This site asks an antibody to cover exposed nonpolar side chains, spread over strands, a loop and neighbouring helices, while accommodating the charged residues among them. The target is a putative pre-16S rRNA nuclease from Bacteroidota, and the binder is an antibody Fv. All structures and outcomes here are computed, not measured: a model predicts each complex and scores its interface.

Target sequence: MGIWLGLDVGAVRTGLAESDPTHSMAFPVGTHRTAEILLYLTSHYREADLAGLVLGLPKDLMGRETEGSQHARTLGEKIHSLWPSLPLHWMDERYTSKMAAQAAHSAGAKSRVKKDKGMLDAASACLILDSFLTQKNRP

Starting design: VH: QVQLVQSGAEVKKPGASVKVSCKAFGYTFTKNNVHWVRQAPGQGLEWVGWIQPLFGKTNYAQKFQGRVTMTRDTSISTAYMELSRLRSDDTAVYYCARGDLRLMRFDIWGQGTMVTVSS VL: DIQMTQSPSSVSASVGDRVTIACRASESVGKYVNWYQQRPGKAPQLLIYAASTLQSGVPSRFSGSGSGTDFTLTINSLQPEDFATYYCQQVGSQPVTFGGGTKLEIK

Numbering runs sequentially along each chain rather than following an antibody scheme. In the starting model, heavy-chain Leu54 and Phe55 of CDR-H2 lie against the target's helices. In CDR-H3, Leu101 covers target Asp20, Met25 and Phe27, while Arg102 forms a salt bridge with target Glu18. Each step modifies the working design, meaning the best so far, and is compared with it.

## Step 1

Light-chain Y32F/G92K/Q94T is far inferior by the score. In the working design, Tyr32 rests on target Pro21, Gly92 grazes Thr22, and Gln94 grazes Ser24 and Met25. The variant cannot be placed reliably on the target, so contacts do not explain why these peripheral changes cost so much.

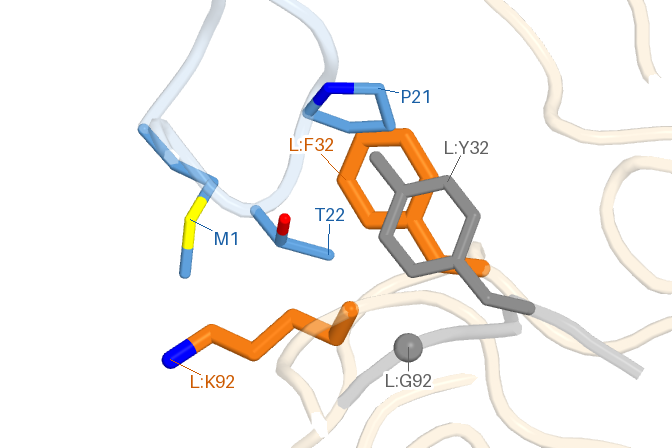
Light-chain Y32F/G92K near target Pro21 and Thr22, with old side chains gray, new ones orange and target residues blue. In every panel, a dashed line is a polar contact in that particular model; the text counts only contacts that most of the models share.

## Step 2

Heavy-chain F55R/R102L with light-chain G92A also proves far inferior, and yields no dependable pose. Phe55 normally sits on target Ala103, Cys126 and Leu127, a nonpolar helical patch that probably suits a charged arginine poorly. Leucine at 102 cannot keep the salt bridge to target Glu18. Either loss could matter, and the change beside target Thr22 is not tested separately.

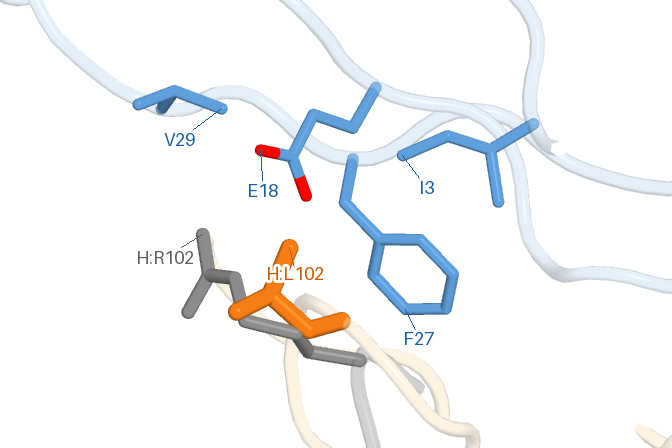
Heavy-chain R102L with target Glu18, Phe27 and Val29.

## Step 3

With heavy-chain Q52V/L101W/M104F, the design is much inferior by the score. Beforehand, Gln52 just reaches target Ala26, Leu101 covers Asp20, Met25 and Phe27, and Met104 lies on Asp20 and Pro21. Two new rings may crowd CDR-H3, but the predicted placement is too uncertain to confirm this.

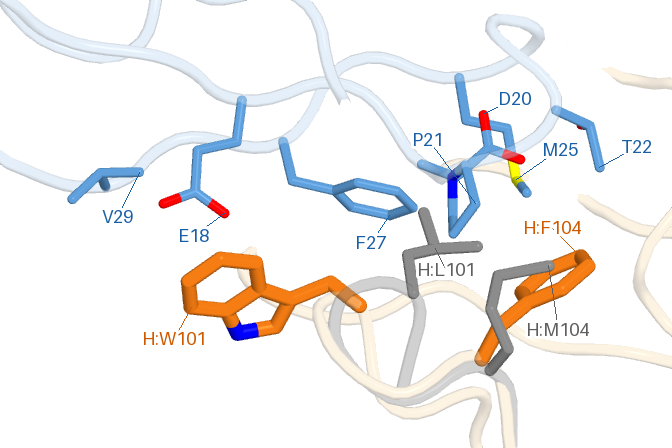
Heavy-chain L101W/M104F with target Asp20, Pro21, Met25 and Phe27.

## Step 4

Heavy-chain Q52Y/L101W with light-chain G92K is about level by the score and is not kept. Tyr52 lies against target Met25 and Phe27, where glutamine made little contact. Trp101 retains target Phe27 but trades Asp20 and Met25 for Glu18 and Ser19, while heavy-chain Arg102 comes off Phe27. Light-chain Lys92 only brushes target Thr22, as glycine did. The gains and losses may simply cancel.

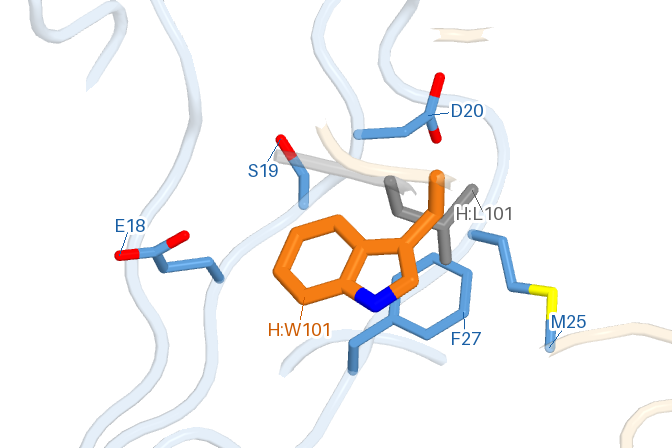
Heavy-chain L101W with target Glu18, Ser19, Asp20, Met25 and Phe27.

## Step 5

Combining heavy-chain F55D/L101D with light-chain Y32W gives a far inferior design with no trustworthy pose. Aspartate at 55 would bury a charge on the nonpolar helical patch, and at 101 it would face the like-charged target Asp20. Both are plausible penalties, though the larger ring beside target Pro21 could also contribute.

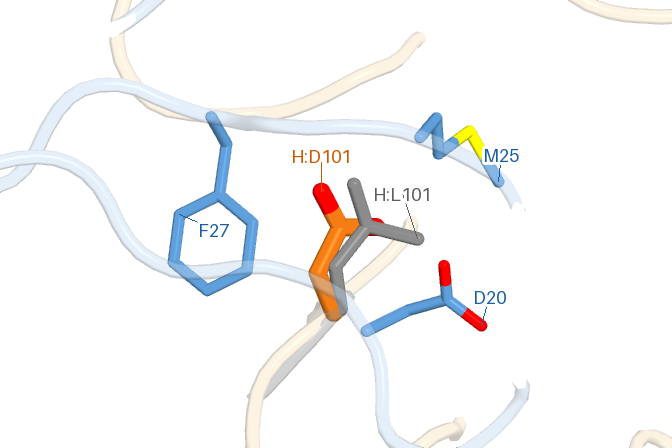
Heavy-chain L101D, laid onto the earlier design's pose, with target Asp20, Met25 and Phe27.

## Step 6

By the score, heavy-chain F55S/R102L with light-chain Y32L is far inferior. These changes remove the ring on the target's helices, the charge paired with its Glu18 and the ring on its Pro21. Serine is probably too small and polar to replace Phe55, but there is no reliable complex to inspect. The starting sequence remains the working design.

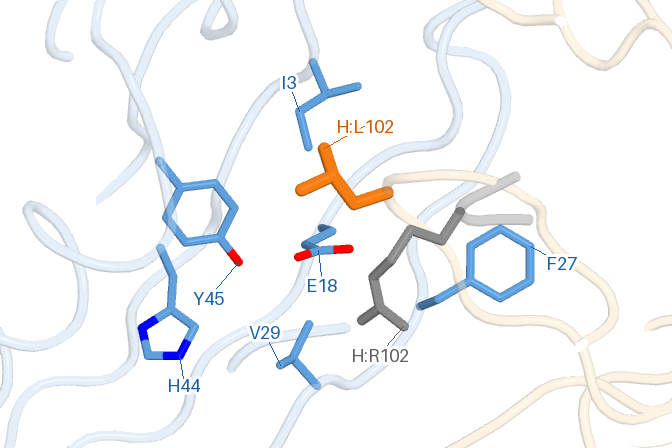
Heavy-chain R102L with target Glu18, Phe27, Val29, His44 and Tyr45.

## Step 7

Heavy-chain T28D/L54F/L101W is superior by the score, and all three changes are carried forward. Thr28 had no consistent partner, whereas Asp28 forms a salt bridge with target Arg112. Phe54 keeps leucine's contacts with target Pro28 and Ala123 and adds Met119. Trp101 again lies on target Glu18, Ser19 and Phe27, and heavy-chain Asn33 meets Phe27 as Arg102 leaves it.

The new charge pair and wider nonpolar coverage are reasonable explanations, though neither is isolated. L101W has now appeared in inferior, level and superior variants, so it does not decide the outcome alone.

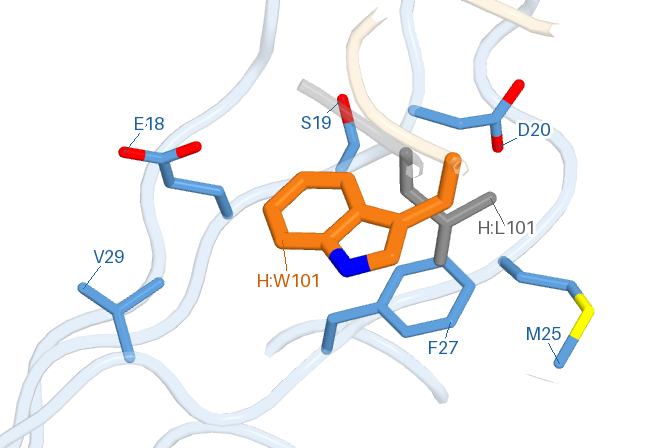
Heavy-chain L101W with target Glu18, Ser19, Phe27 and Val29.

## Step 8

Heavy-chain D28Y/R102I with light-chain Q94A is far inferior to the new working design. Asp28 and Arg102 were paired with target Arg112 and Glu18, respectively, and neutral replacements can form neither salt bridge. That seems a likelier cause than shortening the peripheral Gln94, although the model settles on no clear pose.

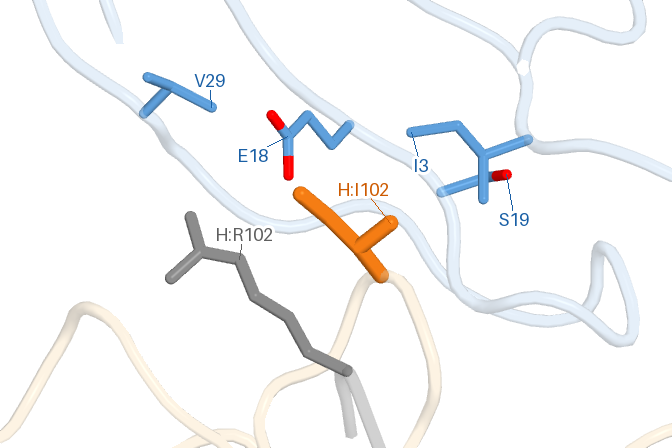
Heavy-chain R102I with target Glu18, Ser19 and Val29.

## Step 9

The score rates heavy-chain K31L/F55W with light-chain Y32S far inferior. In the working design, Lys31 skims target Phe27 and Val29, Phe55 fits among Ala103, Ala123, Cys126 and Leu127, and Tyr32 covers Pro21 and Thr22. Tryptophan may be too large for the helical patch and serine too small for the loop, but the variant's placement is unresolved.

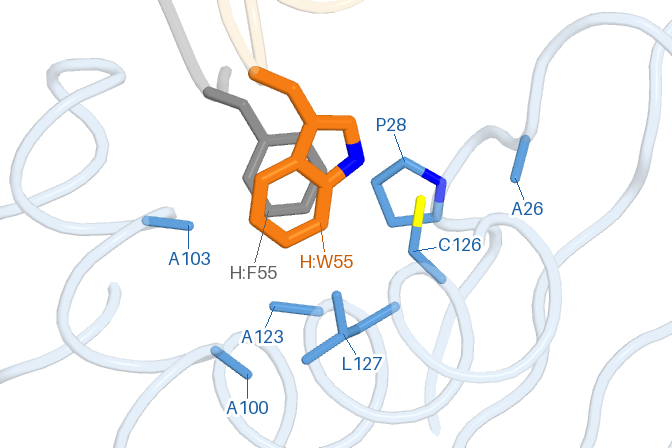
Heavy-chain F55W with target Ala103, Ala123, Cys126 and Leu127.

## Step 10

Heavy-chain N33L/Q52Y with light-chain Y32F comes out superior and becomes the working design. Leu33 touches target Met25 as well as the Phe27 that asparagine reached. Gln52 had been touching target Met25 and hydrogen bonding to the Ala26 backbone; Tyr52 instead lies on Met25 and Phe27. Light-chain Phe32 keeps tyrosine's contacts with target Pro21 and Thr22.

Better burial of Met25 and Phe27 plausibly outweighs the loss of a salt bridge between heavy-chain Lys57 and target Asp130. Y32F was also part of step 1, so a change found in a poor combination can still be tolerated elsewhere.

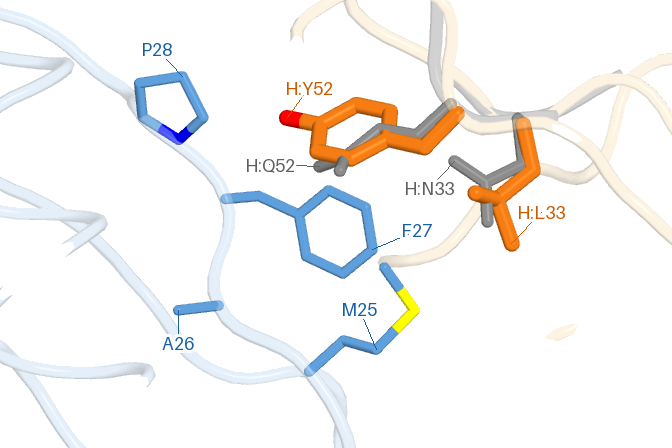
Heavy-chain N33L/Q52Y with target Met25, Ala26, Phe27 and Pro28.

## Step 11

Heavy-chain F54V/R102V with light-chain F32M is inferior by a wide margin, and no credible pose emerges. Valine offers less reach toward target Pro28, Met119 and Ala123 at position 54, and no charge for target Glu18 at 102. Methionine removes the ring over target Pro21 and Thr22. Any of these may contribute.

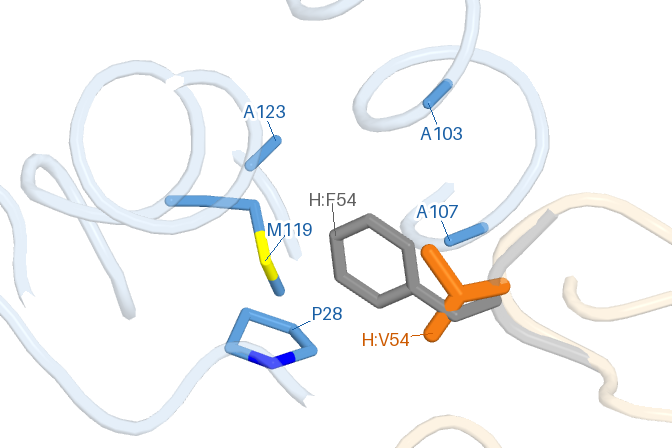
Heavy-chain F54V, laid onto the earlier design's pose, with target Pro28, Met119 and Ala123.

## Step 12

By the score, heavy-chain T30I/F54L/G99L is superior, and the changes are kept. Ile30 rests against target Arg112 and Met119, where threonine had no lasting contact. Leu54 reaches target Pro28, Met119 and Ala123 just as phenylalanine did, so a ring appears unnecessary there. Position 99 makes no stable target contact before or after, leaving its role unexplained.

Elsewhere in the heavy chain, Lys31 settles on target Pro28 and Tyr52 gains a hydrogen bond to the Ala26 backbone, while Trp101 loses Ser19 and Val29. The added nonpolar contact at 30 may help, but cannot be credited alone.

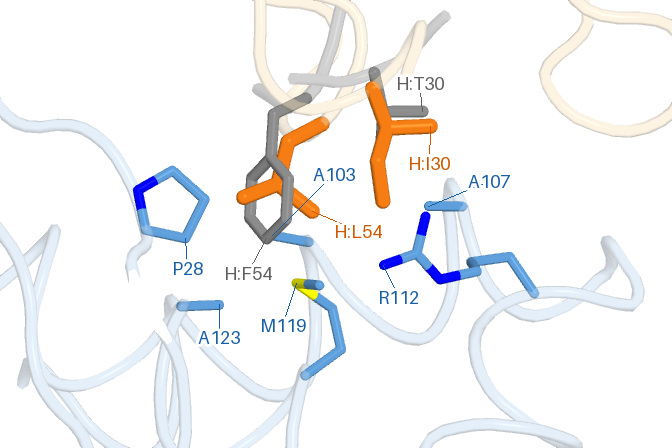
Heavy-chain T30I/F54L with target Pro28, Arg112, Met119 and Ala123.

## Step 13

Heavy-chain L33I/L54W with light-chain F32Q scores as far inferior. Ile33 and Trp54 keep their predecessors' partners, while Gln32 holds target Thr22 but loses Pro21. In CDR-H1, Asp28 loses its salt bridge to target Arg112, Ile30 leaves Met119, and Lys31 leaves Pro28. The bulky tryptophan may be displacing this neighbouring loop even though its own contacts look intact.

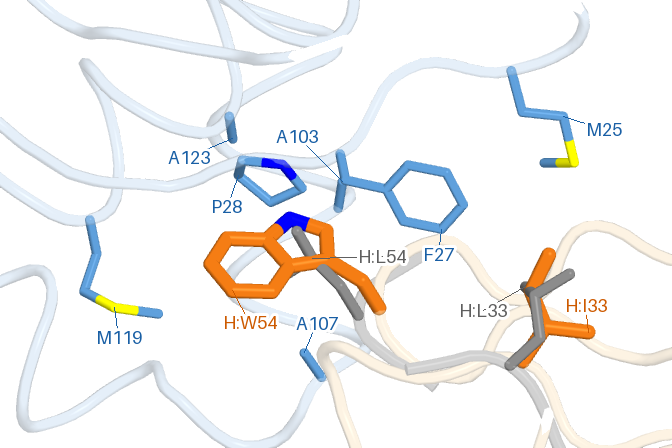
Heavy-chain L33I/L54W with target Met25, Phe27, Pro28, Met119 and Ala123.

## Step 14

Heavy-chain W50M/F55M with light-chain F32W is much inferior by the score. Met50 still touches target Met25, and Trp32 still covers Pro21 and Thr22. Met55, however, retains only target Leu127, giving up Ala103, Ala123 and Cys126, and heavy-chain Leu54 also loses Ala123. Thinner coverage of the helices is a likely cause. Heavy-chain Lys57 regains its salt bridge to target Asp130 and Trp101 picks up Asp20, but these do not compensate.

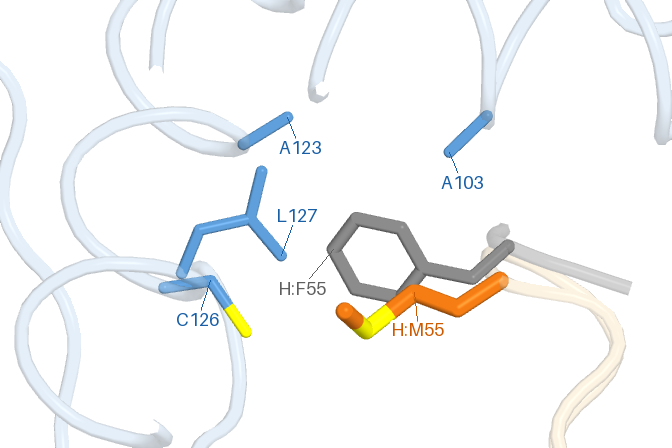
Heavy-chain F55M with target Ala103, Ala123, Cys126 and Leu127.

## What the predictions favor

The best design comes from step 12 and is far superior to the start by the score, with a confidently predicted interface. It carries heavy-chain T28D/T30I/N33L/Q52Y/G99L/L101W and light-chain Y32F.

Final design: VH: QVQLVQSGAEVKKPGASVKVSCKAFGYDFIKNLVHWVRQAPGQGLEWVGWIYPLFGKTNYAQKFQGRVTMTRDTSISTAYMELSRLRSDDTAVYYCARLDWRLMRFDIWGQGTMVTVSS VL: DIQMTQSPSSVSASVGDRVTIACRASESVGKFVNWYQQRPGKAPQLLIYAASTLQSGVPSRFSGSGSGTDFTLTINSLQPEDFATYYCQQVGSQPVTFGGGTKLEIK

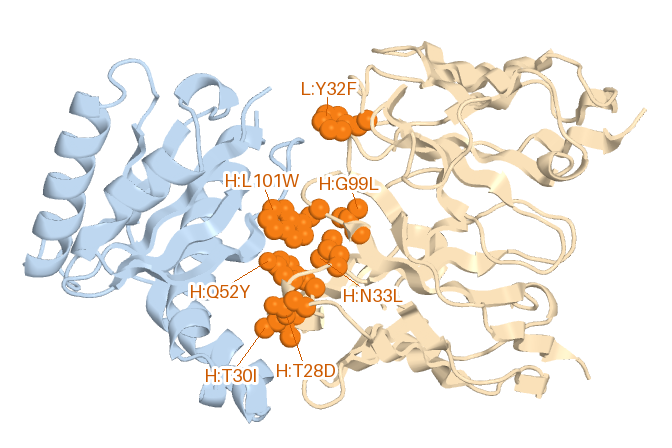
The whole final complex, with the target pale blue, the binder pale orange and side chains that differ from the start as orange spheres.

The predictions favor a broad nonpolar surface flanked by complementary charges. On the heavy chain, that means Phe55 and leucine or phenylalanine at 54 against the target's helices, with Ile30 beside its Met119. Leu33, Trp50, Tyr52 and Trp101 gather around target Met25 and Phe27, while Asp28 and Arg102 pair with target Arg112 and Glu18. At light-chain position 32, phenylalanine or tyrosine suits target Pro21 and Thr22.

Because changes always come in groups, the cautions rest on patterns. Every variant replacing heavy-chain Phe55 or Arg102 is far inferior, whereas the Lys57 salt bridge appears dispensable. For predicted binding, keep that ring and that arginine, avoid charges on the nonpolar patches, and be wary of tryptophan at heavy-chain 54 or 55.